Side-chain edits in a minibinder against a medaka V-set domain

The surface this binder covers is a patch of loops and neighbouring strands on an immunoglobulin V-set domain-containing protein from Oryzias latipes. Leucines and aromatic rings lie there beside positively charged side chains. The binder, 92 residues long, meets them with its third and fourth helices and the connecting loop. Nothing here has been made or tested: the structures and the binding effects are all predictions.

The target sequence: SSFAFLYEINIEGFEGEQTSFLCSHKLASSRKKYFCKDPCNKDEDILATVVPGGRTVKGRLSLKDFGDGVFSVTFNPLQLSDTHLYYCAVERLGFVTYTSVDIRVQKGAWIIISSYYDLSYSVIYVLINWRENQLL

The starting binder: MDFYAALKIVVKAYIDGDDFEIAIDKFLEEYIDFESFKFQMEDMLLDILAEEFGIDDDSDEEDEDKVEELVAKIYEAIKERYKKYLEEKEKQ

Predicted structure:
Amino acid sequence: SSFAFLYEINIEGFEGEQTSFLCSHKLASSRKKYFCKDPCNKDEDILATVVPGGRTVKGRLSLKDFGDGVFSVTFNPLQLSDTHLYYCAVERLGFVTYTSVDIRVQKGAWIIISSYYDLSYSVIYVLINWRENQLL
Amino acid sequence: MDFYAALKIVVKAYIDGDDFEIAIDKFLEEYIDFESFKFQMEDMLLDILAEEFGIDDDSDEEDEDKVEELVAKIYEAIKERYKKYLEEKEKQ
């Protein structure tokens, strides 16, 4: 049977621009988290790891853990080669829980912000509110 | 029956000490493509078990650890039964 669920987080952006999004997980405030590239089954697929309350920068990629089970992922800048399926991962006791992230990067063209809000309102809403709370 | 509801039945059987293997077999008859759910199964088990035991983000770490340990046990039991199911099906 076809599994109709495609991806939990869908990011569209243009090369040369910055993009950020949040990964939120239940029961994750004290857990180590990481961002990995599909298939996420080898250490080399792990792009960056962050501890609770910490921050990690690896080239164009940065992760920030807010200590409450949420962490942010930022690409600055996006490149065409960033187009791929990724996962936000939370290390658990004996397993890992994942949130799928599909990132698609297009050649230098204008971004129409309203269309992204229509595609994933709850995720976009969390990102906007989280960014504003970051400065507090 | 949807996948999440079916998984709850398996979890309830485990917790109650009922015919767990029978519950898994019935689950597998409906959802034979186990690999399609690889990245979702453990997350769903975590949600189900947290709800069952009343564990939320305000719970202490010991209670969270116990729930996560149970997720791992149930998932491994389902995986082991799935392998047997496939072996038995190939002999037919």
């Amino acid at each position: 049977s076809s599994f109709a669920f495609l991806y939990e987080i869908n990011i569209e952006g243009f090369e040369g621009e910055q993009t950020s999004f949040l990964c939120s997980h239940k029961l994750a405030s004290s857990r180590k988290k990481y961002f990995c590239k599909d298939p996420c089954n080898k250490d080399e697929d792990i792009l960056a790891t962050v501890v609770p309350g910490g921050r990690t920068v690896k080239g164009r990629l940065s992760l920030k853990d807010f200590g409450d089970g949420v962490f942010s992922v930022t690409f600055n800048p996006l490149q065409l080669s960033d187009t791929h399926l990724y996962y936000c991962a939370v290390e658990r006791l004996g397993f890992v829980t994942y949130t799928s992230v599909d990132i698609r990067v297009q050649k230098g063209a204008w971004i129409i912000i309203s269309s992204y809000y229509d595609l994933s309102y709850s995720v976009i809403y969390v990102l906007i509110n989280w960014r504003e709370n970051q400065l507090l | 029956m949807d996948f999440y509801a079916a998984l709850k039945i398996v979890v309830k059987a485990y917790i109650d000490g009922d015919d767990f293997e029978i519950a898994i077999d019935k689950f597998l008859e409906e959802y034979i493509d186990f690999e399609s759910f690889k990245f979702q199964m453990e997350d769903m088990l975590l949600d189900i078990l947290a709800e069952e035991f009343g564990i939320d983000d305000d719970s202490d770490e010991e209670d969270e650890d116990k729930v996560e340990e149970l997720v791992a046990k149930i998932y491994e039991a389902i995986k082991e039964r799935y392998k047997k199911y496939l072996e038995e099906k190939e002999k037919q």

Each mutant is built on the best design so far, the incumbent, and compared with it.

1. We begin in helix 3 with E42Q, at a glutamate that rests against the target's F95. Predicted binding is stronger, and this mutant becomes the incumbent. Q42 keeps the contact, and a neutral amide may suit an aromatic neighbour better than a charge does. Elsewhere, the binder's E61 and E64 reach target S30, while its D43 leaves target T97.

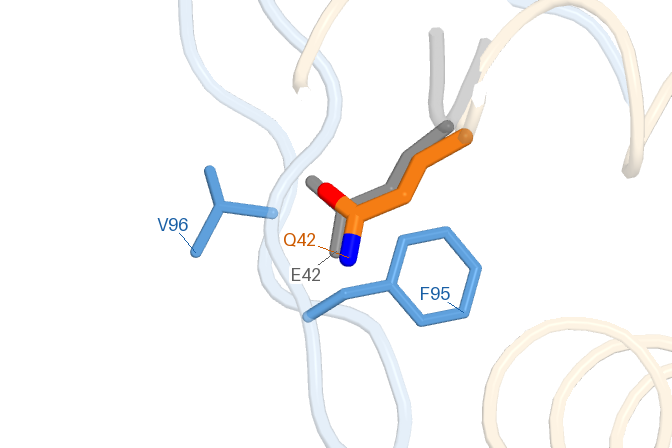
E42Q beside target F95 and V96, with the old side chain in gray, the new one in orange and target residues in blue. The close-ups each come from a single predicted structure, whose polar contacts are dashed; the text counts only contacts that most of the models share.

2. F39N+I55V changes a helix 3 ring lying on target Y98 and a loop residue touching target L27. The mutant is predicted to bind more weakly. V55 still reaches L27, but N39 finds no lasting partner. The lost ring is the likelier cause, though the pair cannot establish that.

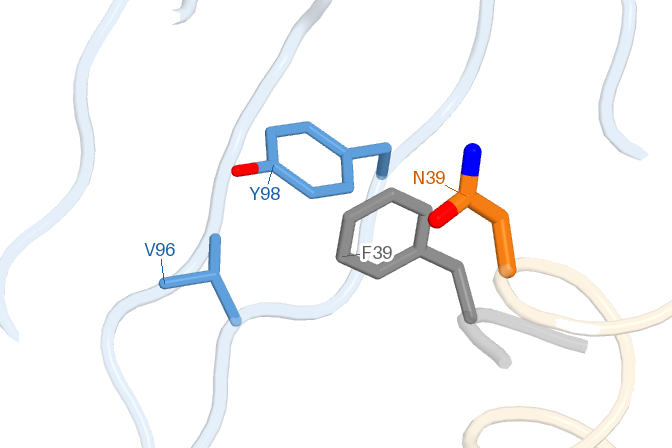
F39N near target V96 and Y98.

3. In helix 4 we have D65I+V71Y. The aspartate forms a salt bridge with target R31 and touches target L93, and the valine meets target F95. The modelled interface deteriorates sharply. No reliable binding position emerges, so there are no new contacts to read. Tyrosine may be too bulky here, but either edit could be responsible.

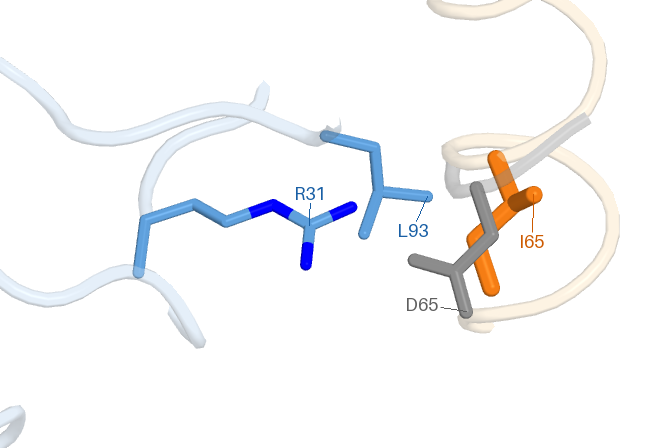
D65I with target R31 and L93.

4. E68V replaces a helix 4 glutamate that pairs with the target's R31 and R92, lies against its R92 and F95, and hydrogen-bonds to the backbone of its L93. Predicted binding is far weaker, and the binder cannot be placed with confidence. Valine presumably lacks both the reach and the charge to serve those arginines.

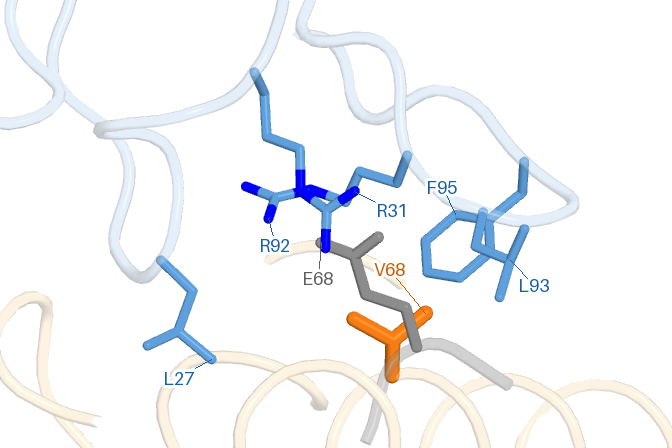
E68V among target R31, R92, L93 and F95.

5. E64R+E68K reverses two charges in helix 4. E64 touches target L27 and hydrogen-bonds to target S30, while E68 bridges the two arginines. The calculation strongly disfavors this mutant and leaves its placement uncertain. Repulsion from target R31 and R92 is plausible, although we cannot divide the effect between the edits.

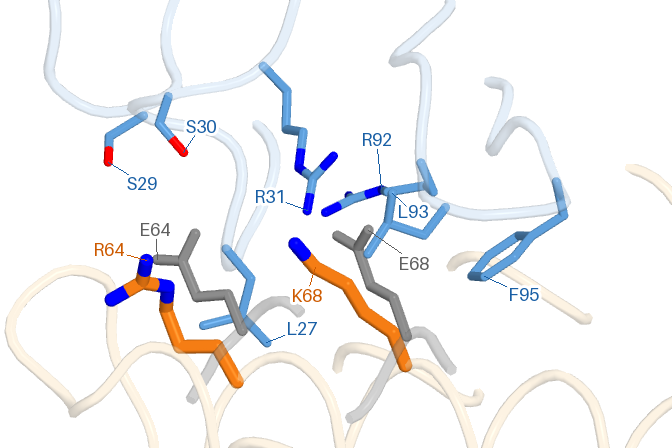
E64R+E68K with target L27, S30, R31 and R92.

6. Back in helix 3, F39M+L46R alters the residues resting on target Y98 and L27, respectively. This is a much poorer predicted binder, with no trustworthy arrangement of the complex. One possible reason is that R46 brings a positive charge to a hydrophobic contact near target K26, but the methionine may contribute too.

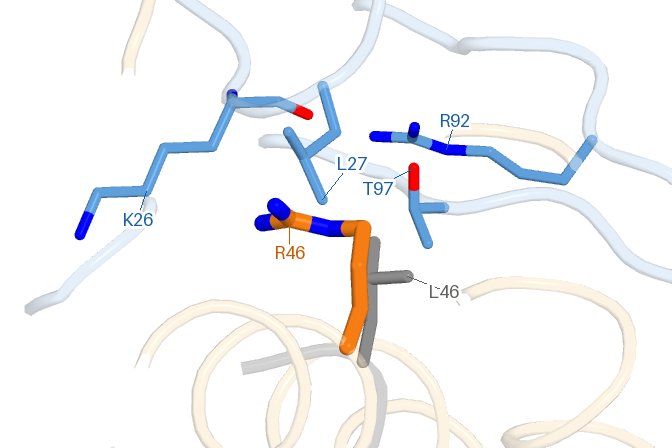
L46R near target K26, L27, R92 and T97.

7. F39Q alone exchanges the ring on target Y98 for a polar amide. Predicted binding is weaker. Q39 still touches Y98, probably less effectively than a broad, nonpolar ring. Other contacts rearrange: binder D57 loses its hydrogen bond to the backbone of target L27, and binder E64 takes over from E61 in pairing with target R31.

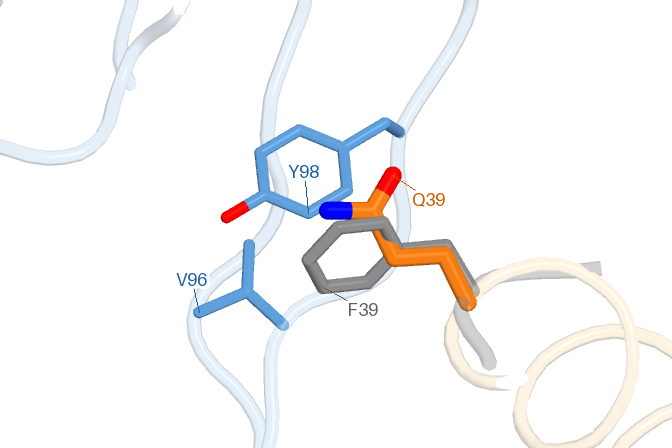
F39Q beside target V96 and Y98.

8. F39M+D47N edits the same ring together with a helix 3 aspartate that only grazes target K26. The pair is disfavored by the calculation. M39 reaches both Y87 and Y98 on the target, N47 stays at the fringe of K26, and binder E61 and E64 let go of target S30. Touching an extra tyrosine apparently does not make up for what the pair gives away.

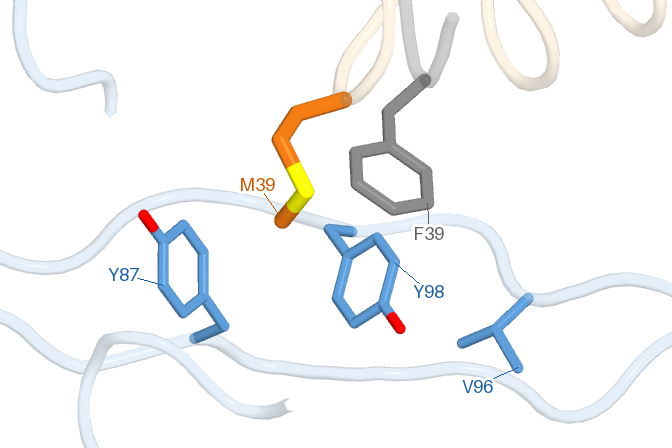
F39M with target Y87, V96 and Y98.

9. F39M+Q42M puts methionines where the incumbent meets target Y98 and F95. Predicted binding is essentially unchanged, so the incumbent stays. M39 again spans target Y87 and Y98, and M42 holds on to F95. Flexible hydrophobic chains seem tolerable in this combination, though a gain at one position could hide a loss at the other.

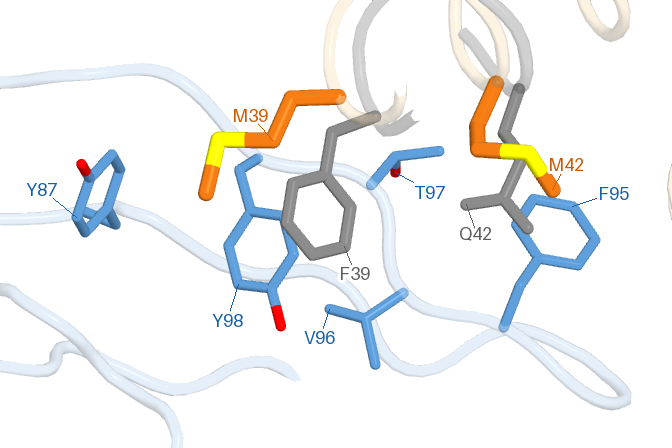
F39M+Q42M facing target Y87, F95 and Y98.

10. L46A+E69K changes the helix 3 leucine on target L27 and a helix 4 glutamate that brushes target L93. The mutant is predicted to bind much more weakly. The binder shifts, A46 scarcely reaches L27, and K69 has no consistent partner. Binder A50 moves onto L27, but D57 loses its backbone hydrogen bond there. Together with mutant 6, this suggests that position 46 needs hydrophobic bulk, although neither tests it alone.

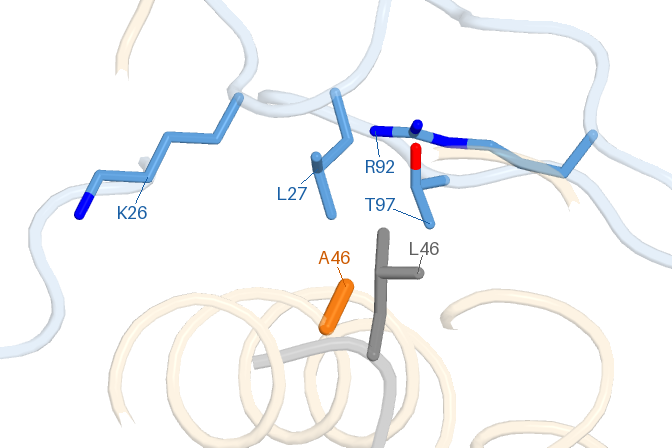
L46A near target K26, L27, R92 and T97.

11. D47A trims away the carboxylate at the edge of target K26. The modelled interface holds about level, and the edit is not carried forward. A47 makes no persistent contact, while binder A50 and S59 settle against target L27. The binder also loses the D57 hydrogen bond and the E61 salt bridge. In this incumbent, the aspartate appears to add little overall.

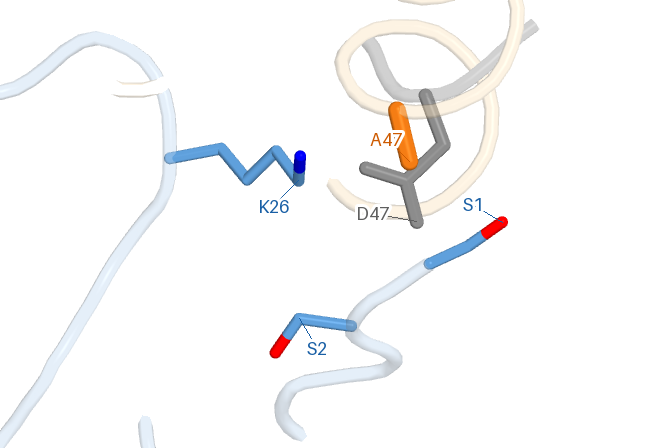
D47A with target S1, S2 and K26.

12. E68L puts leucine in place of the glutamate that joins target R31 and R92 and touches target L93 and F95. The result is a far poorer predicted binder, for which no dependable pose is found. Leucine is closer than valine to glutamate in size, so the missing carboxylate looks like the shared problem.

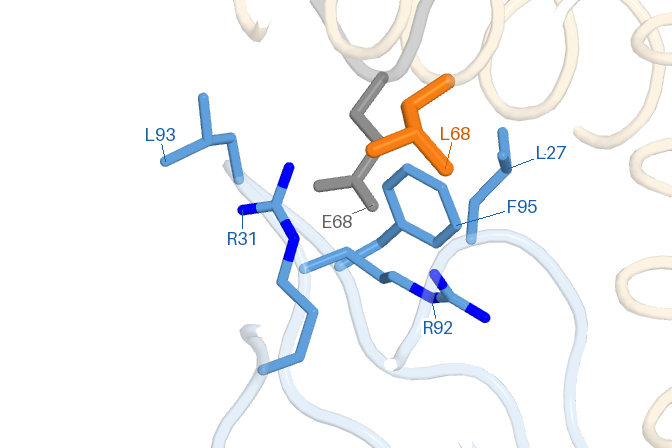
E68L among target R31, R92, L93 and F95.

13. With F39L, the ring against target Y98 becomes a branched aliphatic chain. The modelled interface deteriorates. L39 keeps no stable hold on the target, which suggests that hydrophobicity is insufficient without the reach or shape to meet the tyrosine.

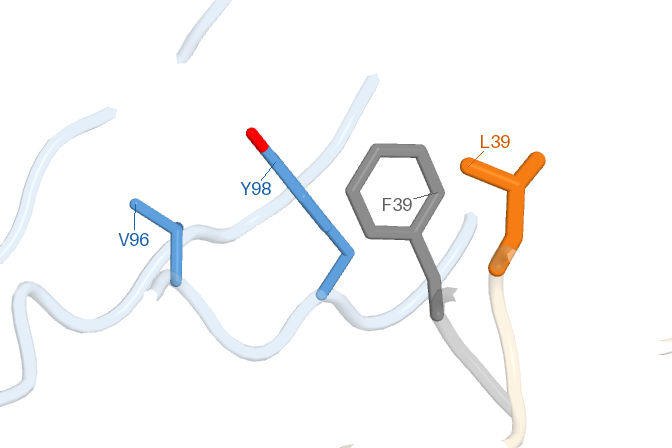
F39L beside target V96 and Y98.

14. I55V+E64I edits two neighbours of target L27, one in the loop and one in helix 4; the glutamate also hydrogen-bonds to target S30. This mutant is predicted to bind more tightly, and both edits join E42Q in the incumbent. I64 lies against L27, while V55 only skims it. Binder E61 now supplies the hydrogen bond to S30, and binder E69 and A72 meet target L93 and G94. A nonpolar partner for L27 at position 64 may explain the gain, but neither edit is tested alone.

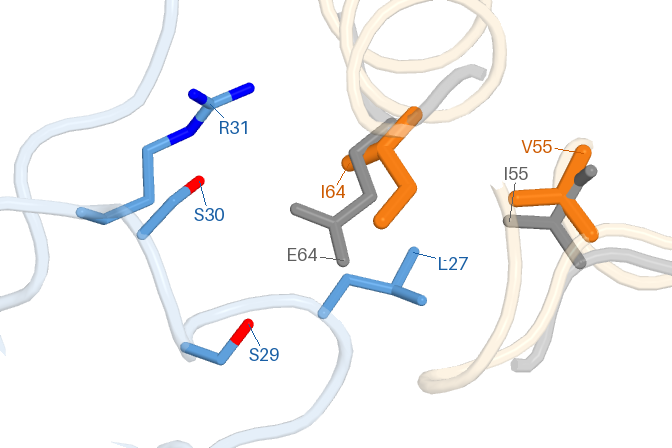
I55V+E64I with target L27, S29, S30 and R31.

15. D47K reverses the charge of an aspartate that, in the new incumbent, lies against target K26 and forms a salt bridge with it. Predicted binding is weaker. K47 finds no steady partner, and binder E69 slips off target L93. Since alanine is tolerated in the earlier background, repulsion between the lysines may matter as well as the lost bridge.

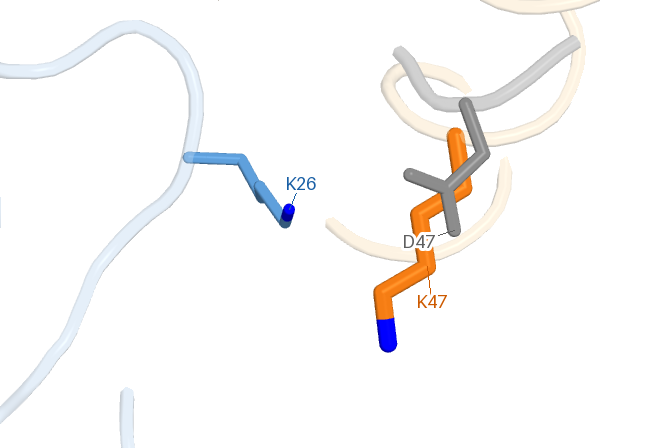
D47K beside target K26.

16. D43H+D65K replaces two aspartates. D43, in helix 3, now pairs with target K26, and D65, in helix 4, pairs with target R31 and touches target L93. The calculation favors this mutant, and it becomes the incumbent. The binder shifts, with H43 nestling against the target's Y7, H25 and T97 and hydrogen-bonding to the backbone of its Y98. K65 retains only the L93 contact. Binder Y4 and M44 gain target Y7, and binder F39 gains target Y87. This broader packing plausibly outweighs the lost salt bridges, though the credit belongs to the pair.

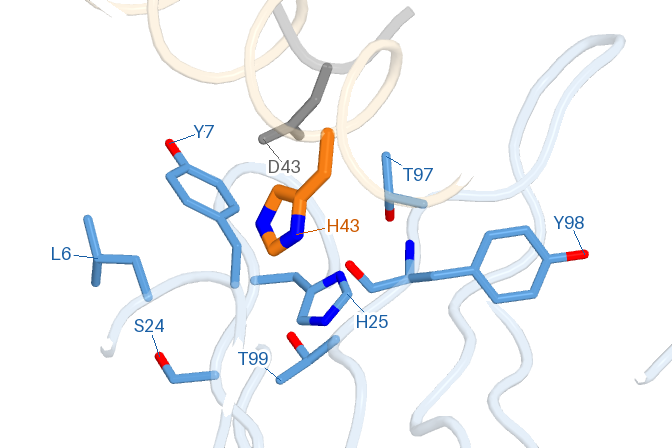
D43H among target Y7, H25, T97 and Y98.

17. E68D shortens by one carbon the acid that engages target R31, R92, L93 and F95. The mutant is predicted to bind more weakly. D68 keeps the salt bridges and the packing but loses the hydrogen bond to the L93 backbone, and binder Y4 and M44 leave target Y7. Charge seems enough to preserve the pose, while glutamate's length allows the fuller fit.

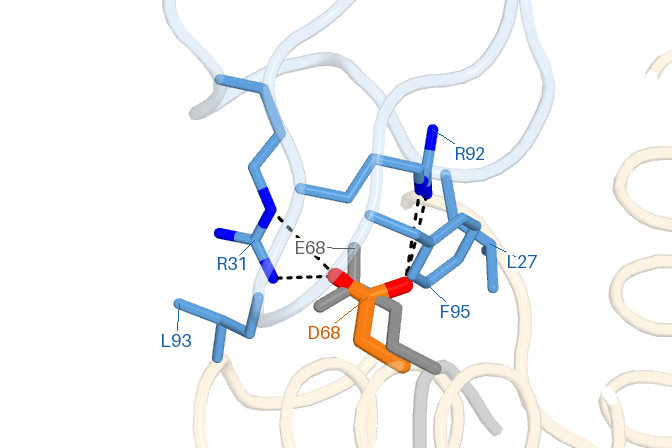
E68D with target R31, R92, L93 and F95.

The best design overall is mutant 16, which carries E42Q+D43H+I55V+E64I+D65K. It is a far better predicted binder than the starting design, and its interface is modelled with confidence.

Its sequence: MDFYAALKIVVKAYIDGDDFEIAIDKFLEEYIDFESFKFQMQHMLLDILAEEFGVDDDSDEEDIKKVEELVAKIYEAIKERYKKYLEEKEKQ

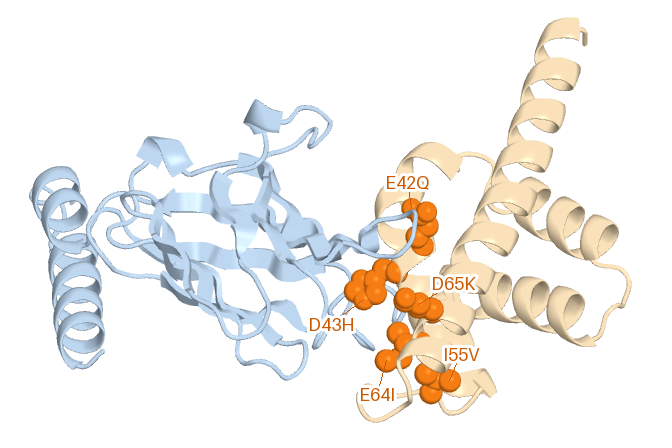
The final complex, with the target in pale blue, the binder in pale orange and the side chains that differ from the start as orange spheres.

So what does this target want? Most clearly, the predictions favor glutamate at binder position 68, where it can pair with target R31 and R92 and still reach the backbone of target L93. They also favor a nonpolar surround for target L27, provided by the binder's L46, A50, V55, I64 and V67, with D57 bonding to the target backbone alongside.

On the target's aromatic residues, the predictions favor phenylalanine at binder position 39 against Y87 and Y98, and neutral glutamine at 42 with a compact valine at 71 against F95. Histidine at 43, favored together with lysine at 65, extends the interface toward target Y7 and the backbone of target Y98.

The calculations argue against shortening the acid at binder position 68 or removing its charge, against amides or leucine at 39, and against lysine at 47, opposite target K26. On the less direct evidence of paired edits, they also discourage a small or positive residue at 46 and a bulky one at 71. Salt bridges to this basic surface appear unequal in value: those from positions 43 and 65 can be traded for wider packing, whereas every replacement tried at 68 weakens predicted binding.